Biochemist: The target is the PilT domain protein from Nitrospirota, and the binder is a nanobody, with each chain numbered sequentially as shown.
Target sequence: MLFVFVDTSALVAFFDKSDNHHLEAIAKMKVIKQQKIKLLMSDYIFDETVTMVLAKVGHKIAVEVGESILNQHIIKIVSLSDAIKRRAWEYFKRHNDKIYSFTDCTSFVLMEEKGISYYFSFDDDFKRAGFIDIYRRYL
Starting nanobody, our first current lead: EVQLVESGGGLVQTGGSLRLSCTASGSMSIFDAMGWYRQVPGTQYELVAGITDIGRIVYEDSVKGRFTISRDNAKNTLYLQMNSLKPEDTGMYYCAGLIILRISWSWGQGTQVTVSS

Predicted structure:
Amino acid sequence: MLFVFVDTSALVAFFDKSDNHHLEAIAKMKVIKQQKIKLLMSDYIFDETVTMVLAKVGHKIAVEVGESILNQHIIKIVSLSDAIKRRAWEYFKRHNDKIYSFTDCTSFVLMEEKGISYYFSFDDDFKRAGFIDIYRRYL
Amino acid sequence: EVQLVESGGGLVQTGGSLRLSCTASGSMSIFDAMGWYRQVPGTQYELVAGITDIGRIVYEDSVKGRFTISRDNAKNTLYLQMNSLKPEDTGMYYCAGLIILRISWSWGQGTQVTVSS
């Protein structure tokens, strides 16, 4: 079973009709579903996604997006363990030469722990951290 | 529940034109986005053209300037006008409609497009 990590930028692009990457996100999600690829995200990504939709679009849409993510089977939501959070904090401290958010660092550490090499994101940080865009694998 | 049915495929020579149609059995307004996808057997589906319910349109790079997606709400039909066809456009063409909040696509059965040299 192949897991692909999905981040906030991809989720927001998929759900927000006005996002510059909206139609590209739809196309990529279509292929992911057809290939029976499982998506994985953390509870920190869920928080960031809903919070960003709230700020960018509005409360009604943020609730609908949150309900959609919680009531589907394509994306597995993983609660970050204390161990992962501690490792992510050490990663964050160590990479003072890069502009990674703490949420990014939790994503990178989770991907390493799960042996996940591929991501679905429109943010360059995953590439910079050494992960592989799913587009290169399946598109 | 909404059924999608494609038509308008066929055999055409290089440089020719075809117009694909996709008719919905119910209202297309339930779809947040619709699009045309194509596949050569044994390969991945690729998005050819997409249109949202707010009118945003995207084309795959190799078809830009040659293909035009449009929808006619009165006829409940999505179109793909394909001009200047090339052999590499050969494939099975599918109409799809997306309900974003359900992360759910409806598909047609497909219509074959074959472009001869």
């Amino acid at each position: 079973m192949l897991f692909v990590f999905v981040d906030t930028s991809a989720l927001v692009a998929f759900f927000d009709k006005s996002d510059n990457h909206h139609l590209e996100a739809i196309a990529k999600m279509k292929v992911i579903k057809q290939q029976k690829i499982k998506l994985l995200m953390s509870d920190y990504i869920f928080d960031e996604t809903v919070t960003m939709v709230l700020a960018k679009v509005g409360h009604k849409i943020a609730v609908e997006v949150g309900e959609s993510i919680l009531n589907q089977h394509i994306i597995k939501i993983v609660s970050l363990s204390d161990a992962i959070k501690r490792r992510a904090w050490e990663y964050f401290k160590r990479h003072n030469d890069k502009i990674y958010s703490f949420t990014d660092c939790t994503s990178f550490v989770l991907m390493e722990e799960k042996g996940i090499s591929y991501y679905f994101s429109f943010d360059d940080d995953f590439k910079r951290a050494g992960f592989i865009d799913i587009y290169r694998r399946y598109l | 529940e909404v059924q999608l049915v494609e038509s308008g495929g066929g055999l055409v020579q290089t440089g020719g034109s075809l117009r694909l149609s996709c008719t919905a059995s119910g209202s297309m307004s339930i779809f947040d986005a619709m699009g045309w996808y194509r596949q050569v057997p044994g390969t991945q589906y690729e998005l050819v053209a997409g249109i949202t319910d707010i009118g945003r349109i995207v084309y795959e790079d190799s078809v830009k300037g040659r293909f035009t997606i449009s929808r006619d709400n009165a006829k409940n039909t999505l179109y793909l006008q394909m001009n200047s066809l090339k052999p590499e456009d050969t494939g099975m063409y599918y109409c799809a409609g997306l309900i974003i909040l359900r992360i759910s696509w409806s598909w047609g059965q497909g219509t074959q497009v074959t472009v001869s040299s």

Structural biologist: Structures and binding effects alike are computed, taken from how a structure prediction model scores the interface; nothing here is measured.

Biochemist: Take Ile100 to Val, in CDR3. How would that variant fare against the target relative to the current lead?

Structural biologist: Likely worse, by the predictions, so the starting design remains the lead. Ile100 touches the target's Phe14, Phe15 and Lys17. Val100 keeps the two phenylalanines but loses Lys17, and the binder's Arg56 no longer hydrogen-bonds to the backbone of that lysine. A plausible reason is size: the smaller valine fills less of this greasy surface.

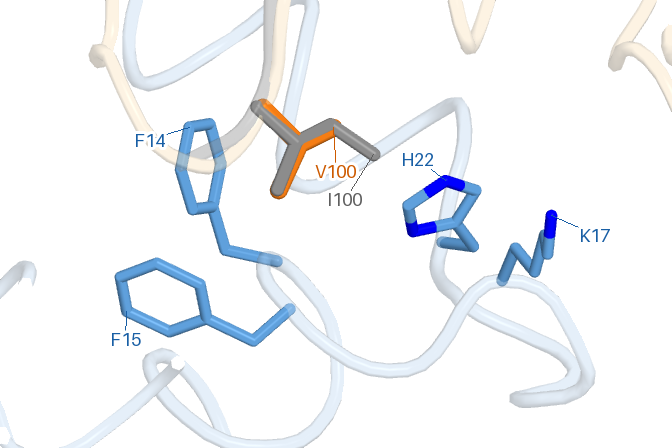
Close-up of Ile100 to Val, with the old side chain in gray, the new one in orange, and the target's Phe14, Phe15, Lys17 and His22 in blue. Each close-up shows one of several predicted models, with close polar atoms joined by dashes; the text counts only contacts that most of the models share.

Biochemist: Also in CDR3, Leu98 to Ile. Does it affect how the nanobody binds?

Structural biologist: It seems to: predicted binding improves, and this variant becomes the current lead. Both side chains rest against the target's Phe14 and Ile26, so the hydrophobic character is unchanged. Nearby, the binder's Leu101 picks up the target's Val65. Perhaps the differently branched isoleucine suits the site slightly better, but the contacts hardly explain the gain.

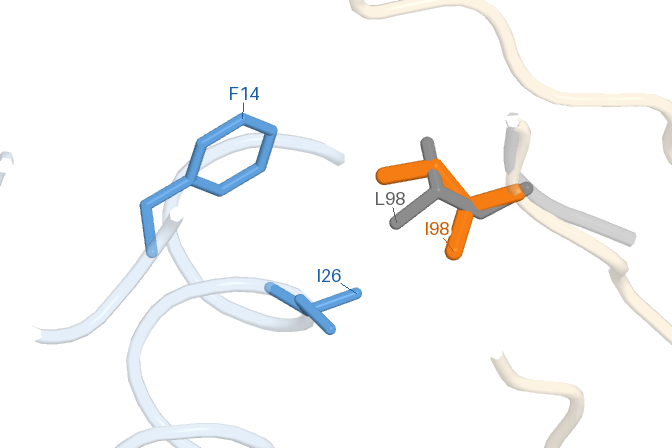
Close-up of Leu98 to Ile, with the target's Phe14 and Ile26.

Biochemist: Now two changes together: Ala33 to Tyr in CDR1 and Thr52 to Val in CDR2. Following them, how does the variant compare with the current lead?

Structural biologist: It is predicted to bind far worse, so the lead stays as it was. Ala33 makes only slight contact with the target's Leu23 and Ile26, whereas Tyr33 presses against both. Val52 keeps Thr52's contact with Leu23 and adds Lys17 and His22. The binder's Tyr45 even gains a hydrogen bond to the target's Gln34, while Leu47 loses Leu23. More contacts, then, but a poorer prediction. One guess is that tyrosine is too bulky here, though the pair alone can't say which change is responsible.

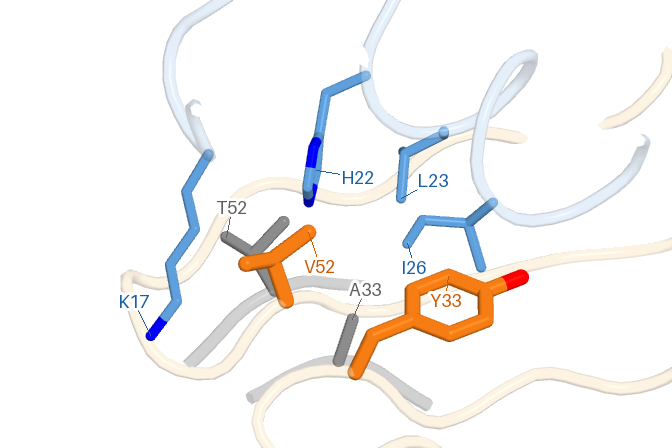
Close-up of Thr52 to Val and Ala33 to Tyr, with the target's Lys17, His22, Leu23 and Ile26.

Biochemist: Then take Ala33 to Tyr by itself. How would it fare against the current lead?

Structural biologist: Likely worse, the model suggests, and the lead is kept. Tyr33 again gains firm contact with the target's Leu23 and Ile26, but neighbors in the binder's framework give ground: Tyr37 loses Ala27, Gln44 loses Leu139 and Leu47 loses Leu23. That fits a large ring crowding a spot where alanine leaves room. Tyrosine is thus unfavorable without any help from Val52.

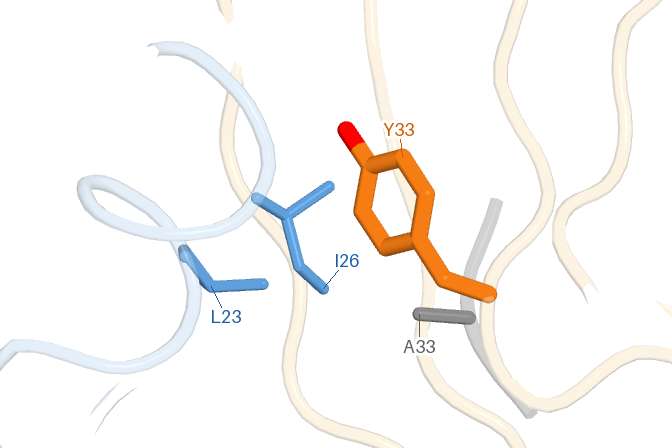
Close-up of Ala33 to Tyr, with the target's Leu23 and Ile26.

Biochemist: Next, Ile54 to Met in CDR2. Does that alter binding?

Structural biologist: It doesn't appear to; the variant is predicted to be about level with the current lead, which is retained. Isoleucine and methionine both lie against the target's Lys17 and nothing else. Swapping one hydrophobic side chain for another of similar size seems to matter little here.

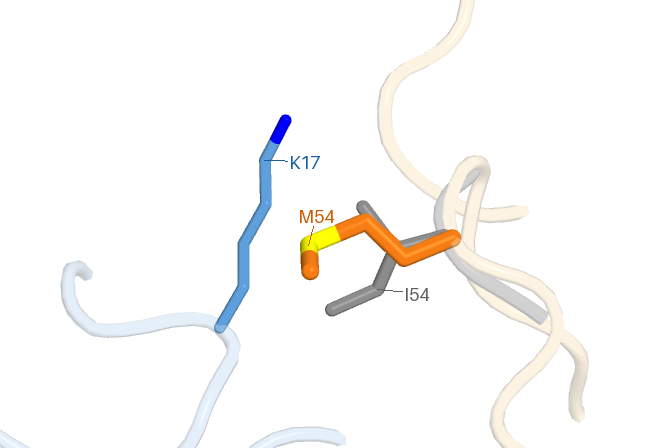
Close-up of Ile54 to Met, with the target's Lys17.

Biochemist: What about Gly50 to Asn, also in CDR2? How does it compare with the current lead?

Structural biologist: It is expected to bind worse, so the lead doesn't change. Gly50 has no side chain and only grazes the target's Leu23. Asn50 contacts Leu23 properly and its side chain hydrogen-bonds to that residue's backbone, yet the binder's Leu47 loses its own contact with Leu23. The new bond doesn't rescue the prediction; possibly a bulkier, polar group is poorly placed among hydrophobic neighbors.

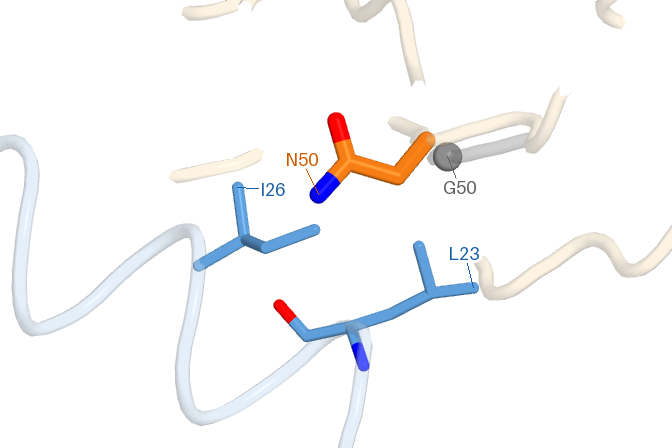
Close-up of Gly50 to Asn, with the target's Leu23 and Ile26.

Biochemist: In CDR1, consider Asp32 to Asn. How would the variant fare?

Structural biologist: Likely worse than the current lead, by the predictions, and it isn't carried forward. Asp32 forms a salt bridge with the target's Lys17. Asn32 is similar in size but uncharged, and it scarcely meets the lysine; the binder's Ile100 loses Lys17 too. The likely reason is the lost attraction between opposite charges.

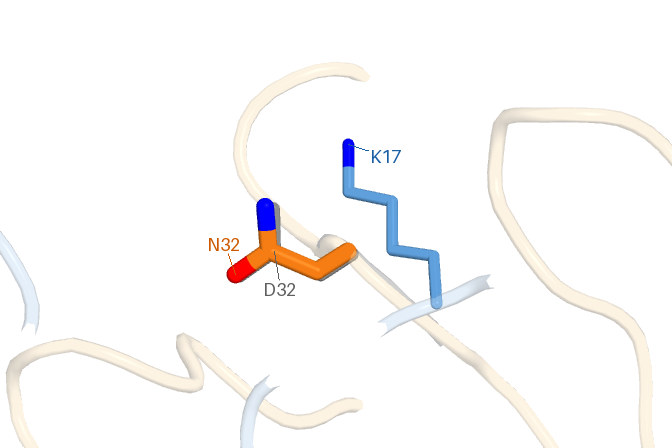
Close-up of Asp32 to Asn, with the target's Lys17.

Biochemist: Back to CDR3 for Trp105 to Phe. Does it affect how the nanobody binds?

Structural biologist: Not noticeably: predicted binding is about the same, and the current lead stands. Trp105 covers the target's Phe14, Ile26, Met29, Lys30 and Lys33. Phe105 gives up Phe14 but holds the other four, and the binder's Ile103 gains Met29. Arg56 loses its packing against the target's Ser18. A smaller aromatic ring seems to be enough to cover most of this patch.

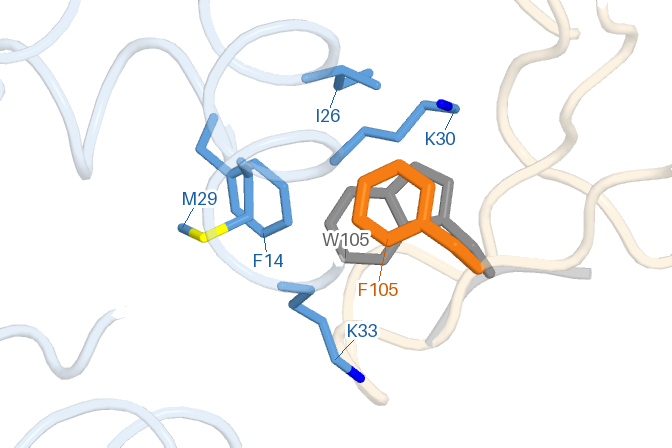
Close-up of Trp105 to Phe, with the target's Phe14, Ile26, Met29, Lys30 and Lys33.

Biochemist: Another pair: Ile54 to Asn in CDR2 and Ile103 to Trp in CDR3. Following both, how does the variant compare with the current lead?

Structural biologist: It is predicted to bind better, and it becomes the current lead. Asn54 lets go of the target's Lys17 and has no steady contact. Ile103 touches Phe14, Gln72 and Ile74, while its backbone hydrogen-bonds to Lys33. Trp103 keeps all of that, adds Phe15, Met29 and Ile75, and gains a hydrogen bond to Ser68. A large aromatic side chain with one polar group plausibly suits this mostly hydrophobic surface. Still, the changes came together, so the credit can't be assigned to either.

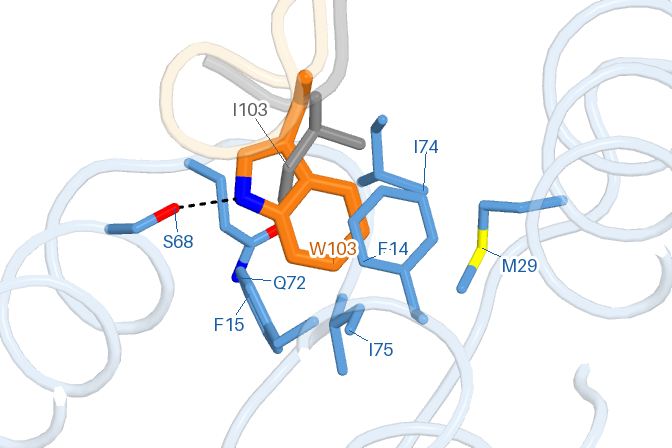
Close-up of Ile103 to Trp, with the target's Phe14, Phe15, Met29, Ser68, Gln72, Ile74 and Ile75.

Biochemist: On that background, Val58 to Leu in CDR2. How would it fare?

Structural biologist: Likely better than the current lead, according to the model, so it takes over as the lead. Val58 touches only the target's Leu23; Leu58 keeps that contact and reaches Glu24 as well. The binder's Leu47 loses Leu23 in exchange. The longer hydrophobic side chain probably covers more of the target here.

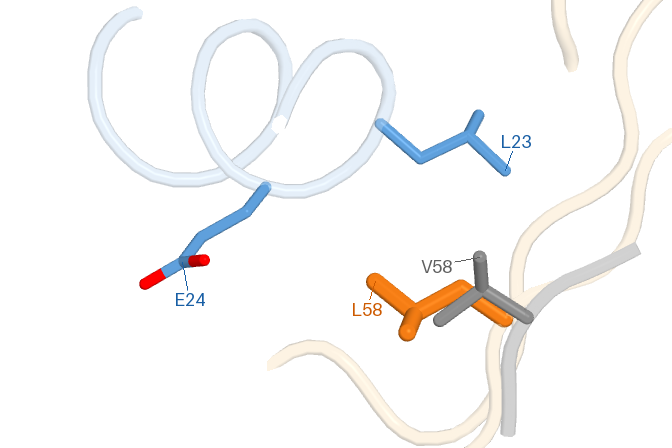
Close-up of Val58 to Leu, with the target's Leu23 and Glu24.

Biochemist: The lead now has Trp103 and Leu58. Does Ala33 to Tyr affect binding in this setting?

Structural biologist: It seems to: predicted binding weakens greatly, and the lead is unchanged. Tyr33 gains the target's Leu23 and Ile26, as before, but the binder's Leu58 loses Glu24. Crowding by the large ring remains a reasonable explanation, and here it disturbs a contact that came with the newer leucine.

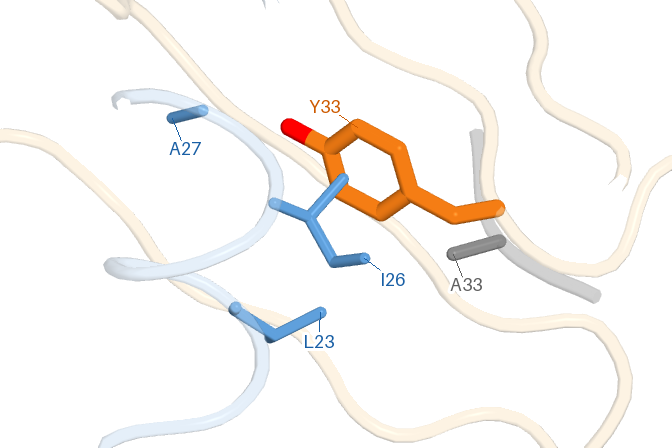
Close-up of Ala33 to Tyr, with the target's Leu23, Ile26 and Ala27.

Biochemist: And Ala33 to Tyr with Thr52 to Val, on this same lead?

Structural biologist: That variant is predicted to bind far worse, so the lead holds. Tyr33 meets the target's Leu23 and Ile26, and Val52 adds Lys17 and His22 to Thr52's contact with Leu23. Against that, the binder's Tyr37 loses Ala27 and Leu58 loses Glu24. Tyr33 alone is already very unfavorable on this lead, so Val52 at least doesn't repair the damage.

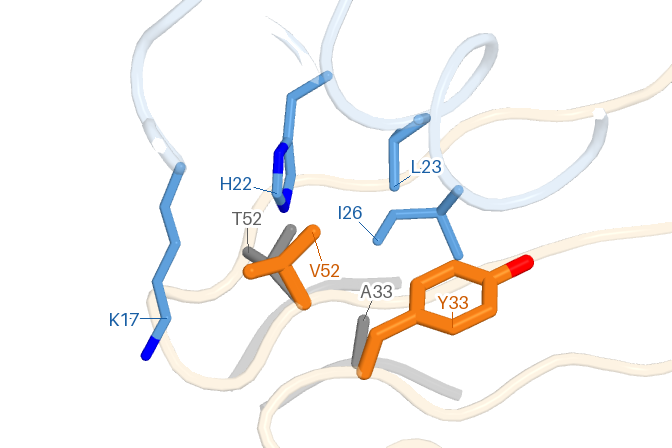
Close-up of Thr52 to Val and Ala33 to Tyr, with the target's Lys17, His22, Leu23 and Ile26.

Biochemist: Pair Thr52 to Val instead with Ile98 to Leu, which restores the original residue at 98. How would that fare?

Structural biologist: Likely on par with the current lead, the predictions say, and the lead is kept. Val52 again adds the target's Lys17 and His22, and Leu98 rests on the same Phe14 and Ile26 as Ile98. Elsewhere contacts trade places: the binder's Ile100 swaps Ile26 for Lys17, Trp105 gains Ile26, and Leu58 loses Glu24. The two changes could be neutral or could offset each other; the pair can't tell us.

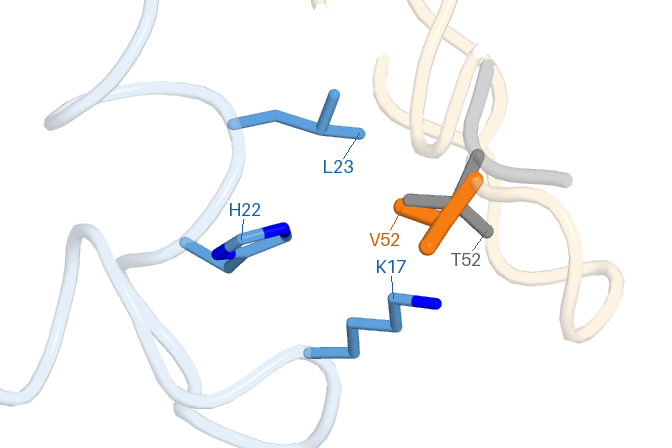
Close-up of Thr52 to Val, with the target's Lys17, His22 and Leu23.

Biochemist: Now Ile98 to Leu alongside Ala33 to Tyr. Does the combination affect binding?

Structural biologist: It seems to: binding is predicted to weaken, and the lead remains. Leu98 keeps the target's Phe14 and Ile26, and Tyr33 gains Leu23 and Ile26. The binder's Tyr37 loses Ala27, Leu58 loses Glu24, and Ile100 loses Ile26, while Trp105 gains Ile26. Since Tyr33 is unfavorable by itself, its bulk is the likelier culprit.

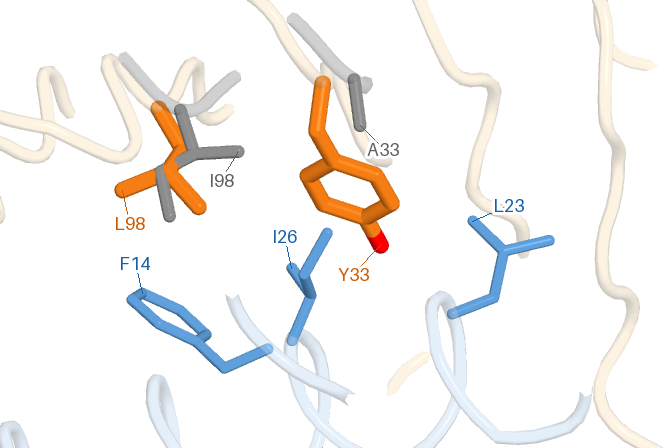
Close-up of Ile98 to Leu and Ala33 to Tyr, with the target's Phe14, Leu23 and Ile26.

Biochemist: In CDR2, Asp53 to Ser. How does it compare with the current lead?

Structural biologist: It is expected to bind comparably, so the lead isn't replaced. Asp53 has a salt bridge with the target's Lys17; Ser53 has a hydrogen bond to the same lysine. The charge is lost but a polar link survives, and the binder's Asp32 still offers Lys17 a negative partner, which may be why little changes.

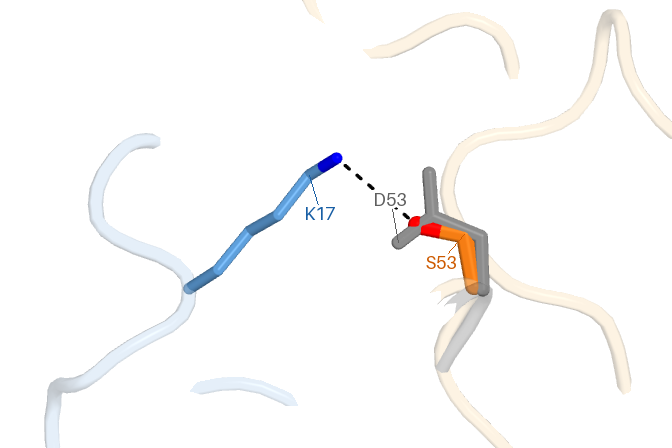
Close-up of Asp53 to Ser, with the target's Lys17.

Biochemist: Consider Arg56 to Pro in CDR2 together with Trp103 to Leu in CDR3. How would that variant fare?

Structural biologist: Likely far worse than the current lead, by the model's estimate, and the lead stays. Arg56's side chain hydrogen-bonds to the backbone of the target's Lys17, Ser18 and Asp19; Pro56 can't, and only brushes Leu23. Leu103 keeps Phe14, Phe15, Ile74 and the backbone bond to Lys33, but loses Met29, Gln72, Ile75 and the hydrogen bonds to Ser68. Lost polar and aromatic contacts fit the drop, though their shares can't be separated.

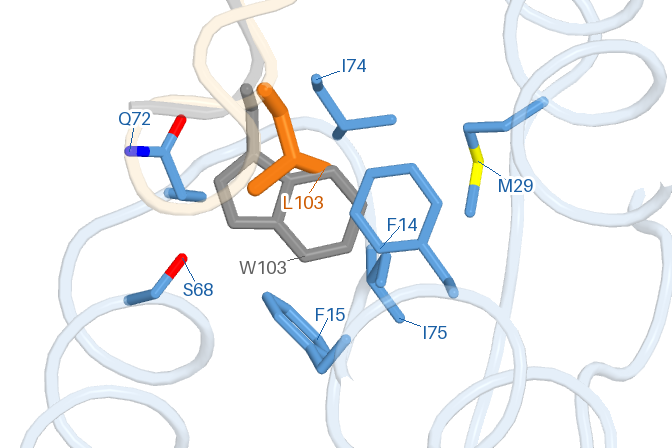
Close-up of Trp103 to Leu, with the target's Phe14, Phe15, Met29, Ser68, Gln72, Ile74 and Ile75.

Biochemist: Which design ends up best overall?

Structural biologist: The lead carrying Ile98, Asn54, Trp103 and Leu58, which is predicted to bind far better than the starting nanobody.
Best design: EVQLVESGGGLVQTGGSLRLSCTASGSMSIFDAMGWYRQVPGTQYELVAGITDNGRILYEDSVKGRFTISRDNAKNTLYLQMNSLKPEDTGMYYCAGIIILRWSWSWGQGTQVTVSS

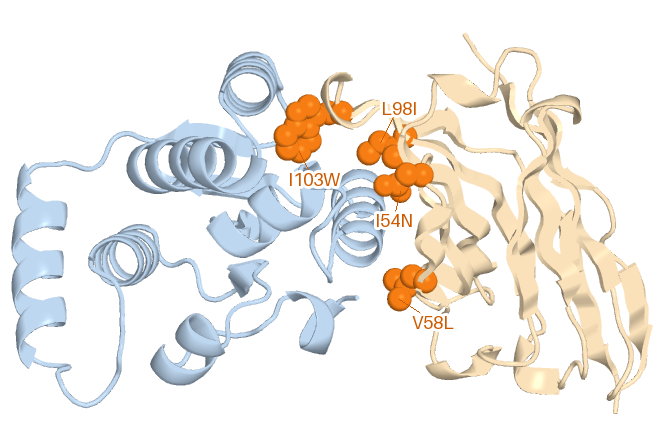
The whole final complex, with the target in pale blue, the binder in pale orange, and the side chains that differ from the start as orange spheres.

Biochemist: So what does this target want from a binder?

Structural biologist: The predictions favor a hydrophobic CDR3 against the target's Phe14, Phe15, Ile26, Met29 and Ile74. Position 98 wants a branched aliphatic residue: isoleucine was favored over leucine early on, though less clearly later. Position 100 prefers isoleucine to the smaller valine. Position 103 appears to suit tryptophan, but both tests there included another change. Position 105 accepts either tryptophan or phenylalanine.

Around the target's Lys17, the predictions favor a negative charge at 32, while 53 tolerates aspartate or serine. Arg56 probably helps by gripping the nearby loop's backbone, though it was never tested alone. Leucine is preferred to valine at 58. Position 54 seems undemanding, and valine at 52 remains unresolved.

What to avoid is bulk at 33, where tyrosine is unfavorable every time, and asparagine in place of glycine at 50. Both add contacts with the target and are still predicted to bind worse, so a new contact is worth having only if its neighbors can keep theirs.